Side-chain chemistry of a minibinder against CheW

This site on the chemotaxis protein CheW from Ruthenibacterium mixes hydrophobic side chains with charged residues and exposed backbone. A partner has to cover the greasy parts while compensating any polar group it takes away from water. Here that partner is a helical minibinder of 92 residues.

Target sequence: MDTNQNFAELTEKEGSELEGKYLTFWTDGQLFAIPIANVMQIVQMQEITEIPEFPMYAKGVIDLRGKMIPVMDLRLRLGKMEATYDAHTCIIVMNFNDANVGLIVDSVDEVAPIDEESVSPSPSIGSGVASQFLKGLAKNSRGVILLLSLDQVLGDNFYSAFA

Starting binder: EELSEEEFEEVFSSGFLRKLFGLTEEEIKEAFKKAKESGEEEDEGEIFEMVEDFLKEVKVSRIDRVQARILALKYPKEFKELYKIYKKKKKQ

The two are predicted to dock like this:
């Protein structure tokens, strides 16, 4: 009996409350993930106040109970074709580097553990998403999960426009 | 690790909690009070089983299902107390 192996498996499954836990979501038929620690809430699409001269992916701001939250369209950020928003479209409100930002995605999927040891480096070919936007790739029983690099997705320009 | 009642309500408004659990605002406040008084740490495995059992019983949107899981992960003591009240009311 290998007590160290059982303890390690327990730690990975039941470790710190948020460590190793991810929110998965769909965009353009691909499954992405971000750490649960960065997720504040998930809201339905609502009216967005556009801000002139921002990049197309910086859709504008929403009013969330009196707080103005900038929102980014992930499809457009990744260089994909814009889609018509529907009933599944939602905004993931995140906190990253002490800033609140909304990320528009096609649909939310689930909260899932991702084994950090199973994360492979982002290949330059095969993911359909530029490697600069990914921290890496993971697999589960349903296929490949693309782990977003939030600092690359959000970038300094997006923060500067709203800071 | 202690979360103020104001922080919890800001992230997960009382309207969401009322809809999710079918509880009154008074019952939610009582759950928060009991969670704050609890000195015991929650078993993550037990909380995960509890939220999954809860989600099999309720019929809510996918967004609300995901938010319930986030609630359970981030605020396990509060989730457990809310679930206890929910189960008591369901027996009626």
């Amino acid at each position: 009996m290998d007590t160290n192996q059982n303890f390690a498996e327990l730690t990975e499954k039941e470790g710190s409350e948020l460590e190793g836990k991810y929110l998965t979501f769909w965009t353009d038929g691909q499954l992405f993930a971000i750490p649960i620690a960065n997720v504040m809430q998930i809201v339905q699409m609502q009216e967005i106040t556009e801000i002139p001269e921002f990049p197309m992916y910086a859709k504008g701001v929403i009013d969330l109970r009196g707080k103005m939250i900038p929102v980014m369209d992930l499809r457009l950020r990744l260089g994909k074709m814009e889609a018509t928003y529907d009933a599944h479209t939602c905004i993931i409100v995140m906190n990253f580097n002490d800033a609140n930002v909304g990320l528009i995605v096609d649909s939310v999927d689930e909260v899932a553990p991702i084994d950090e040891e199973s994360v492979s480096p982002s290949p330059s070919i095969g993911s359909g998403v530029a490697s600069q936007f990914l921290k890496g790739l993971a697999k589960n029983s349903r296929g490949v999960i693309l782990l977003l690099s939030l600092d690359q997705v959000l970038g300094d320009n997006f923060y500067s426009a709203f800071a | 690790e202690e979360l103020s009642e104001e922080e919890f309500e800001e992230v997960f408004s009382s309207g969401f909690l009322r809809k999710l659990f079918g509880l009154t605002e008074e019952e939610i406040k009582e759950a928060f009070k009991k969670a704050k008084e609890s000195g015991e740490e929650e078993d993550e495995g037990e909380i995960f089983e509890m939220v999954e059992d809860f989600l099999k019983e309720v019929k809510v949107s996918r967004i609300d299902r995901v938010q319930a899981r986030i609630l359970a992960l981030k605020y396990p003591k509060e989730f457990k107390e809310l679930y206890k009240i929910y189960k008591k009311k369901k027996k009626q």

Every structure and every effect on binding described here is a computational prediction, with nothing measured. Each candidate is built on the best design so far, the baseline, and compared with it.

The first candidate has isoleucine in place of Glu10 and methionine in place of Gln67, and its predicted affinity stands above that of the starting design. In helix 1, Glu10 gives up a salt bridge to target Lys67 and a backbone hydrogen bond to target Arg65, while Ile10 rests on target Met40 and Lys67. In helix 5, Met67 loses glutamine's hydrogen bond to the backbone of target Ile42 but lies against both Gln41 and Ile42. Nonpolar cover apparently suits these strands, though the pose shifts and neither substitution can be credited alone. Both carry forward.

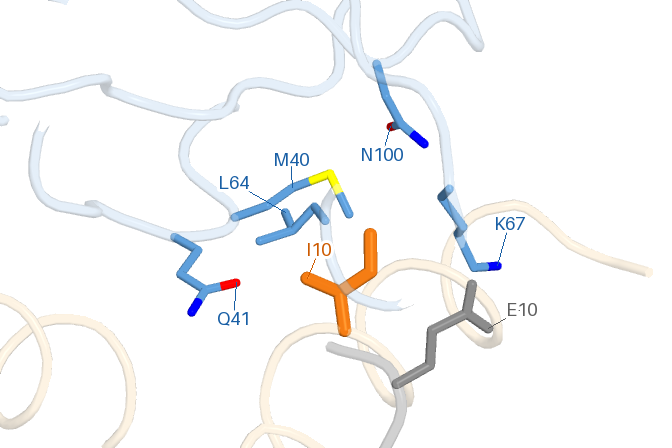
Isoleucine (orange) in place of Glu10 (gray), with target Met40, Leu64 and Lys67 in blue. Each close-up shows one of several predicted models, with close polar atoms joined by dashes; a bond that most other predictions lack is treated as absent in the text.

Serine in place of Glu9, with threonine in place of Ile70, seems very unfavorable to predicted binding. No reliable complex emerges. Glu9 has no lasting target contact, whereas Ile70 leans on target Val111, so I suspect that the smaller, polar threonine fits this hydrophobic spot poorly.

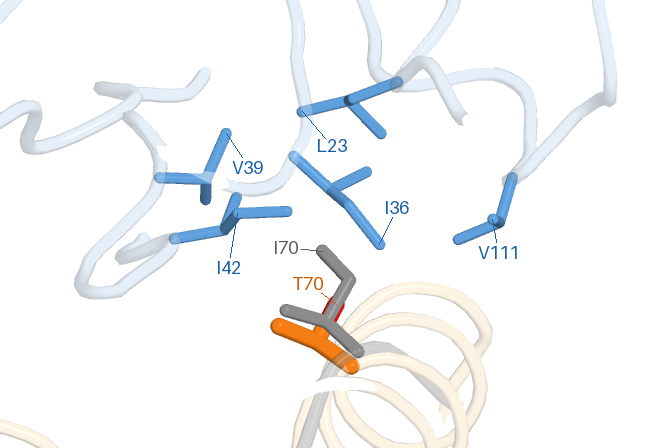
Threonine in place of Ile70, laid onto the earlier pose, with target Leu23, Ile36 and Val111.

With glutamate in place of Ser14 and glutamine in place of Leu73, the computed outcome is strongly negative. Binder position 14 merely trades a glancing contact with target Gln41 for one with Arg65. Gln73 keeps leucine's neighbors, target Lys21 and Ile36, and even adds a hydrogen bond to the lysine. That bond may not repay the cost of burying an amide, although the new glutamate could also contribute.

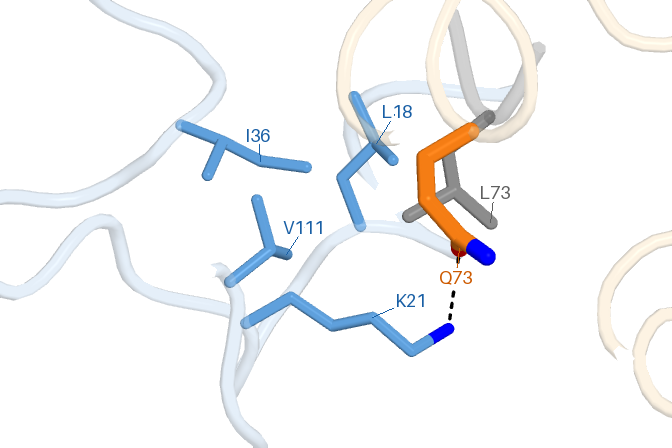
Glutamine in place of Leu73, with target Lys21, Ile36 and Val111.

Predicted affinity with aspartate in place of Glu2 and proline in place of Leu3 stands about level with the baseline. These loop positions make no persistent target contact before or after, and neither change is kept.

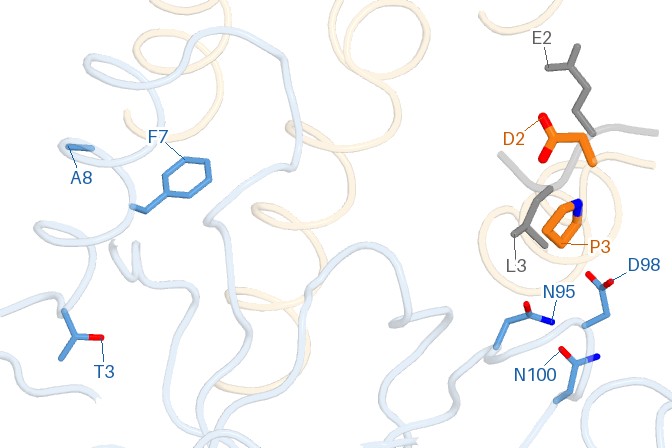
Aspartate and proline in place of Glu2 and Leu3, with target Thr3, Phe7 and Asn100.

Leucine in place of Ser13, with tryptophan in place of Met67, appears highly unfavorable in the model. Binder position 13 loses its hydrogen bond and packing with target Arg65. The tryptophan spreads across target Val39 through Ile42, but the pose shifts and binder Glu7 leaves target Met40. The ring may be too bulky for the original seating; broader contact need not mean a better fit.

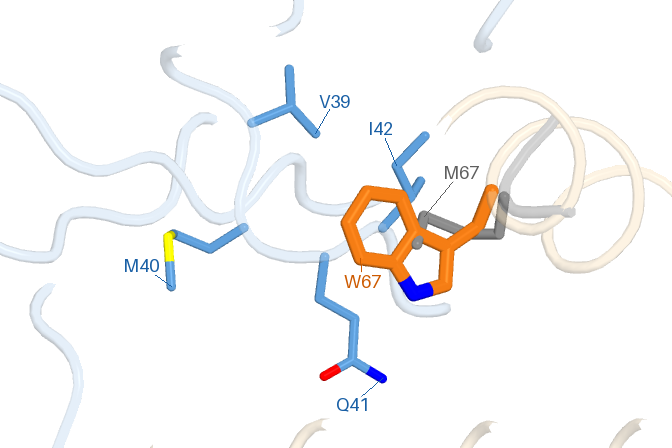
Tryptophan in place of Met67, with target Val39, Met40, Gln41 and Ile42.

For aspartate in place of Glu9 and arginine in place of Lys74, the computed result is negative. Asp9 only grazes target Arg65. Lys74 donates hydrogen bonds to the backbone of target Ala37 and Val39; arginine bonds to Ile36 and Ala37 instead, staying against Leu18. Its flat guanidinium may match these carbonyls less well than lysine's compact ammonium does.

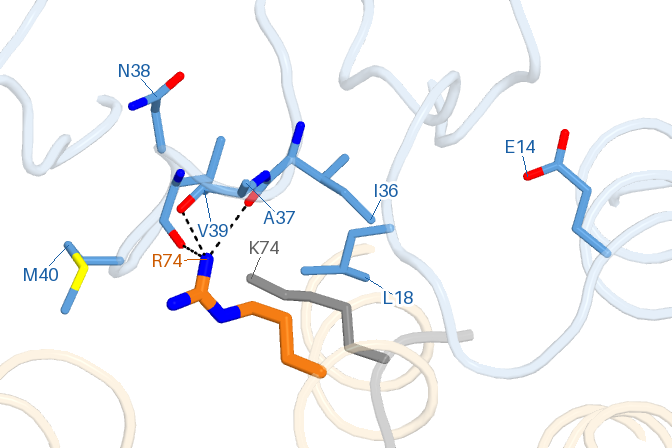
Arginine in place of Lys74, with target Leu18, Ile36, Ala37 and Val39.

Expected affinity with glutamine in place of Glu2 and glutamate in place of Lys74 falls far below the baseline. The binder can no longer be placed with confidence. Glu2 has no steady partner, so position 74 is the likelier cause: a carboxylate cannot donate hydrogen bonds to the target's carbonyls.

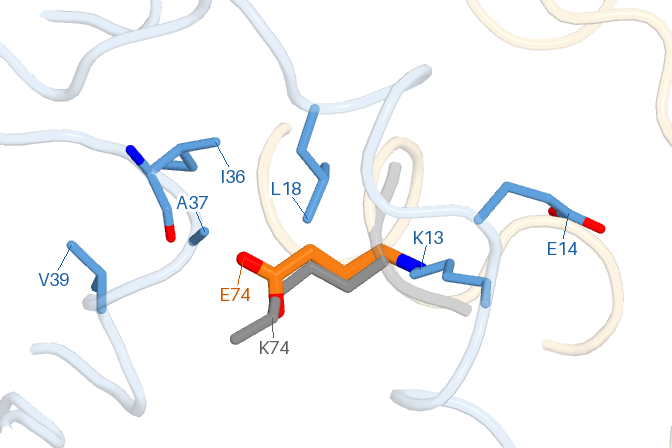
Glutamate in place of Lys74, with target Glu14, Leu18, Ala37 and Val39.

Methionine in place of Ile10 seems inconsequential for predicted binding. It stays on target Met40 and exchanges target Lys67 for Leu64 and Val93, suggesting that this patch accepts more than one hydrophobic shape. Isoleucine stays.

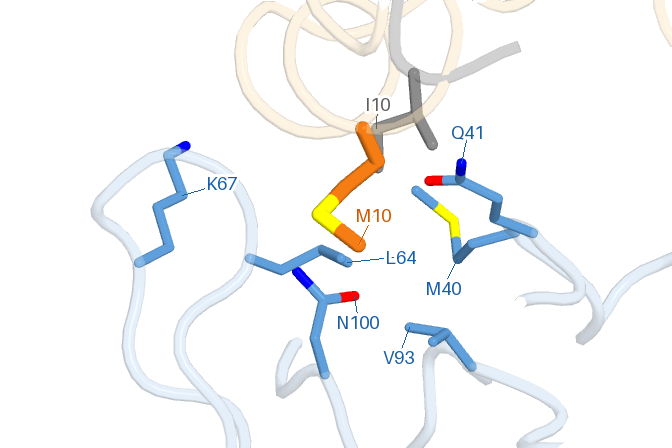
Methionine in place of Ile10, with target Met40, Leu64, Lys67 and Val93.

Computed against the baseline, isoleucine in place of Leu3 comes out flat. Neither residue engages the target steadily. Contacts appear elsewhere, including binder Ile63 against target Gln44, but the substitution is not kept.

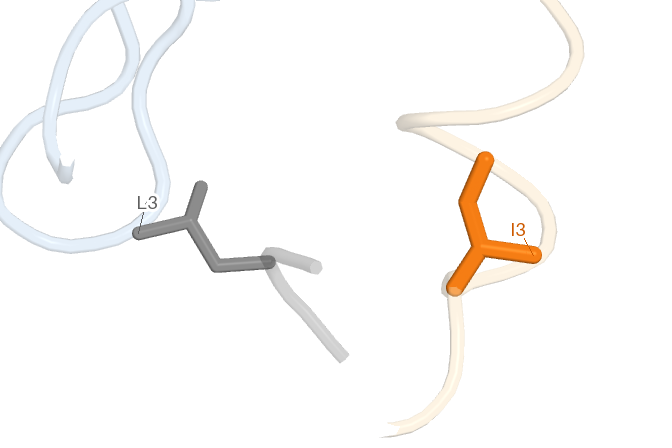
Isoleucine in place of Leu3, with the old binder laid onto the new pose and no target residue near enough to draw.

With isoleucine in place of Val11, predicted affinity rises above the baseline. Valine brushes target Met40, and isoleucine brushes Gln41 as well. Elsewhere, binder Glu44 meets target Thr11 and binder Ile70 settles against target Ile36. The extra carbon may adjust how the binder sits, since the light local contacts hardly explain the gain. This becomes the baseline.

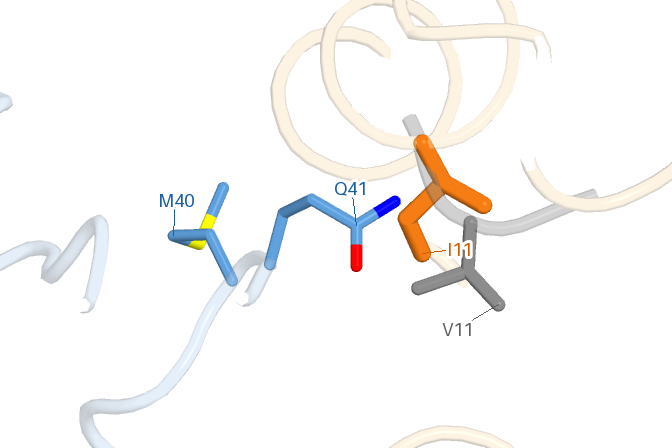
Isoleucine in place of Val11, with target Met40 and Gln41.

Glutamine in place of Ser13, with glycine in place of Leu73, looks severely unfavorable to modelled binding. The model finds no convincing arrangement. In the baseline, Ser13 lies against target Arg65, and Leu73 against target Phe7 and Ile36. Glycine removes that hydrophobic side chain and tends to weaken helices, a plausible cause that cannot be separated from the other change.

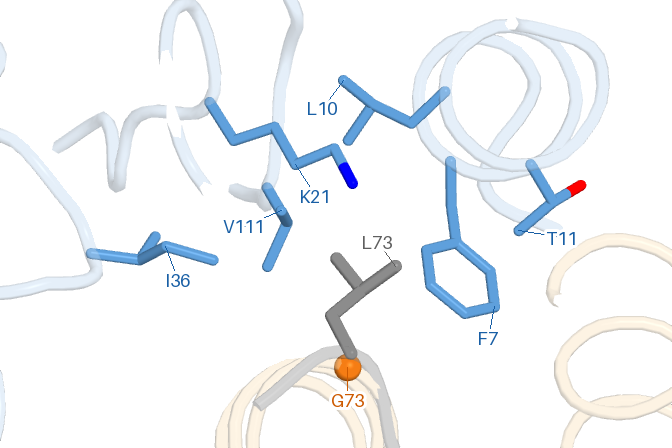
Glycine in place of Leu73, laid onto the earlier pose, with target Phe7, Leu10 and Ile36.

The calculation for isoleucine in place of Glu52 is strongly negative for binding. Glu52, in helix 4, rests against target Phe7, while isoleucine makes no stable contact. A salt bridge from binder Glu25 to target Arg65 also disappears, as does the contact of binder Glu44 with target Thr11. The branched residue may disturb the helix or its placement, so a nearby aromatic ring is no guarantee that a greasier side chain helps.

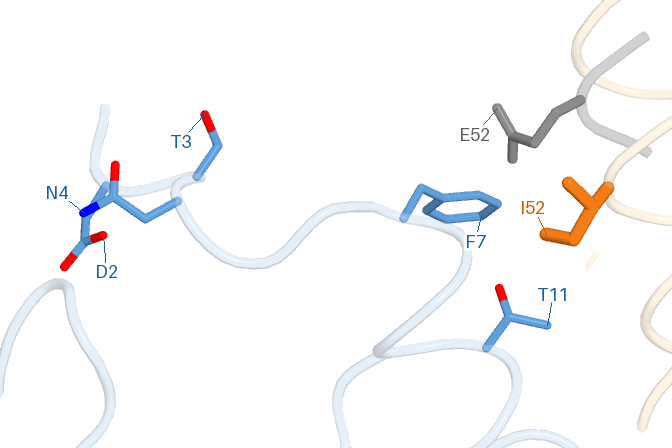
Isoleucine in place of Glu52, with target Asn4, Phe7 and Thr11.

Modelled affinity with leucine in place of Phe16 and serine in place of Lys56 stands below the baseline. Leucine only skims target Gln41, which the phenyl ring covers, and serine loses lysine's contact with target Met1. Binder Arg65 and Arg69 also let go of target Asp2. Either smaller side chain could be responsible.

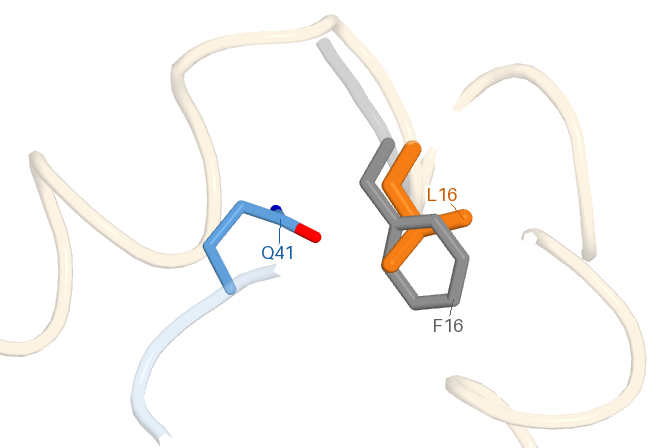
Leucine in place of Phe16, with target Gln41.

Arginine in place of Lys19, with asparagine in place of Glu44, appears favorable to predicted binding. Binder position 19 has no regular target partner in either form. Asn44 stays on target Thr11 without glutamate's salt bridge to Lys21, while binder Leu73 gains target Leu10 and Val111. Closer hydrophobic packing may outweigh the lost ion pair, though neither substitution is tested alone. Both join the baseline.

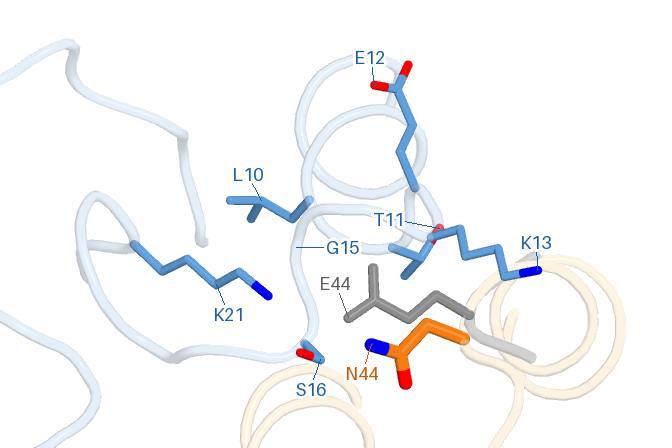
Asparagine in place of Glu44, with target Leu10, Thr11 and Lys21.

Arginine in place of Lys74, now on its own, gives a strongly negative computed outcome. Lysine lies along target Leu18, Ile36 and Ala37 and bonds to the backbone of Ile36, Ala37 and Val39. Arginine retains only the bond to Ala37, and binder Ile10, Glu52 and Ile63 lose contacts too. With charge unchanged, geometry is probably what matters.

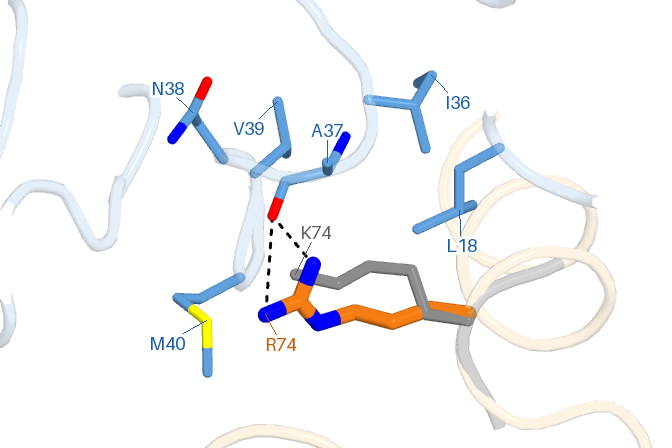
Arginine in place of Lys74, with target Ile36, Ala37, Asn38 and Val39.

With methionine in place of Arg62 and glutamine in place of Leu73, predicted affinity drops far below the baseline. No trustworthy pose remains. Methionine cannot reproduce arginine's salt bridge to target Asp109 or its hydrogen bonds to the backbone of Val108 and Asp109. Glutamine brings an amide to where leucine nestles among target Phe7, Leu10, Thr11, Ile36 and Val111. Either change might suffice.

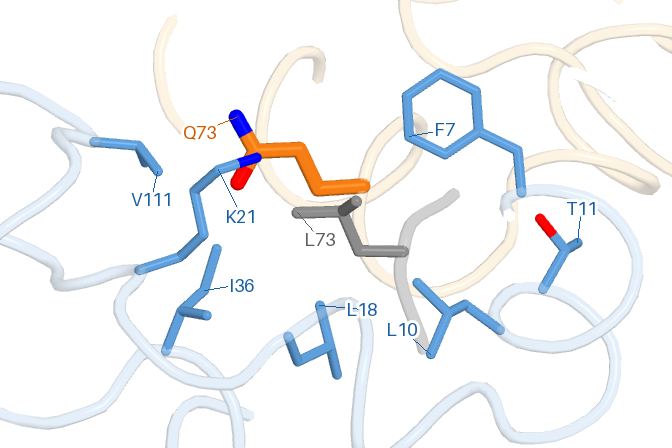
Glutamine in place of Leu73, with target Phe7, Leu10, Ile36 and Val111.

The best design overall carries Ile10, Ile11, Arg19, Asn44 and Met67. It has a confidently modelled interface and is predicted to bind far better than the start.

Final binder: EELSEEEFEIIFSSGFLRRLFGLTEEEIKEAFKKAKESGEEEDNGEIFEMVEDFLKEVKVSRIDRVMARILALKYPKEFKELYKIYKKKKKQ

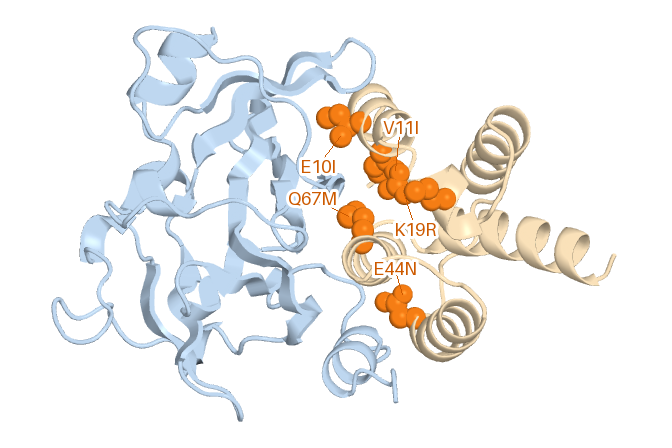
The whole final complex, with the target pale blue, the binder pale orange and the substituted side chains as orange spheres.

The predictions favor a binder whose helix 5 lays hydrophobic side chains on the target: Met67 on Gln41 and Ile42, and Ile70 and Leu73 around Ile36 and Val111. Polar anchors flank them, with binder Arg62 at target Asp109 and, most clearly, Lys74 at the carbonyls of target Ile36, Ala37 and Val39. Near target Met40, helix 1 does well with isoleucine or methionine at position 10 and isoleucine at 11. Binder Ser13, Phe16, Asn44 and Glu52 are worth retaining against target Arg65, Gln41, Thr11 and Phe7, respectively.

They argue directly against arginine at binder position 74 and isoleucine at 52. From paired substitutions, and so less surely, they also discourage glutamate at 74, polar or very small residues at 70 and 73, tryptophan at 67 and the loss of Arg62.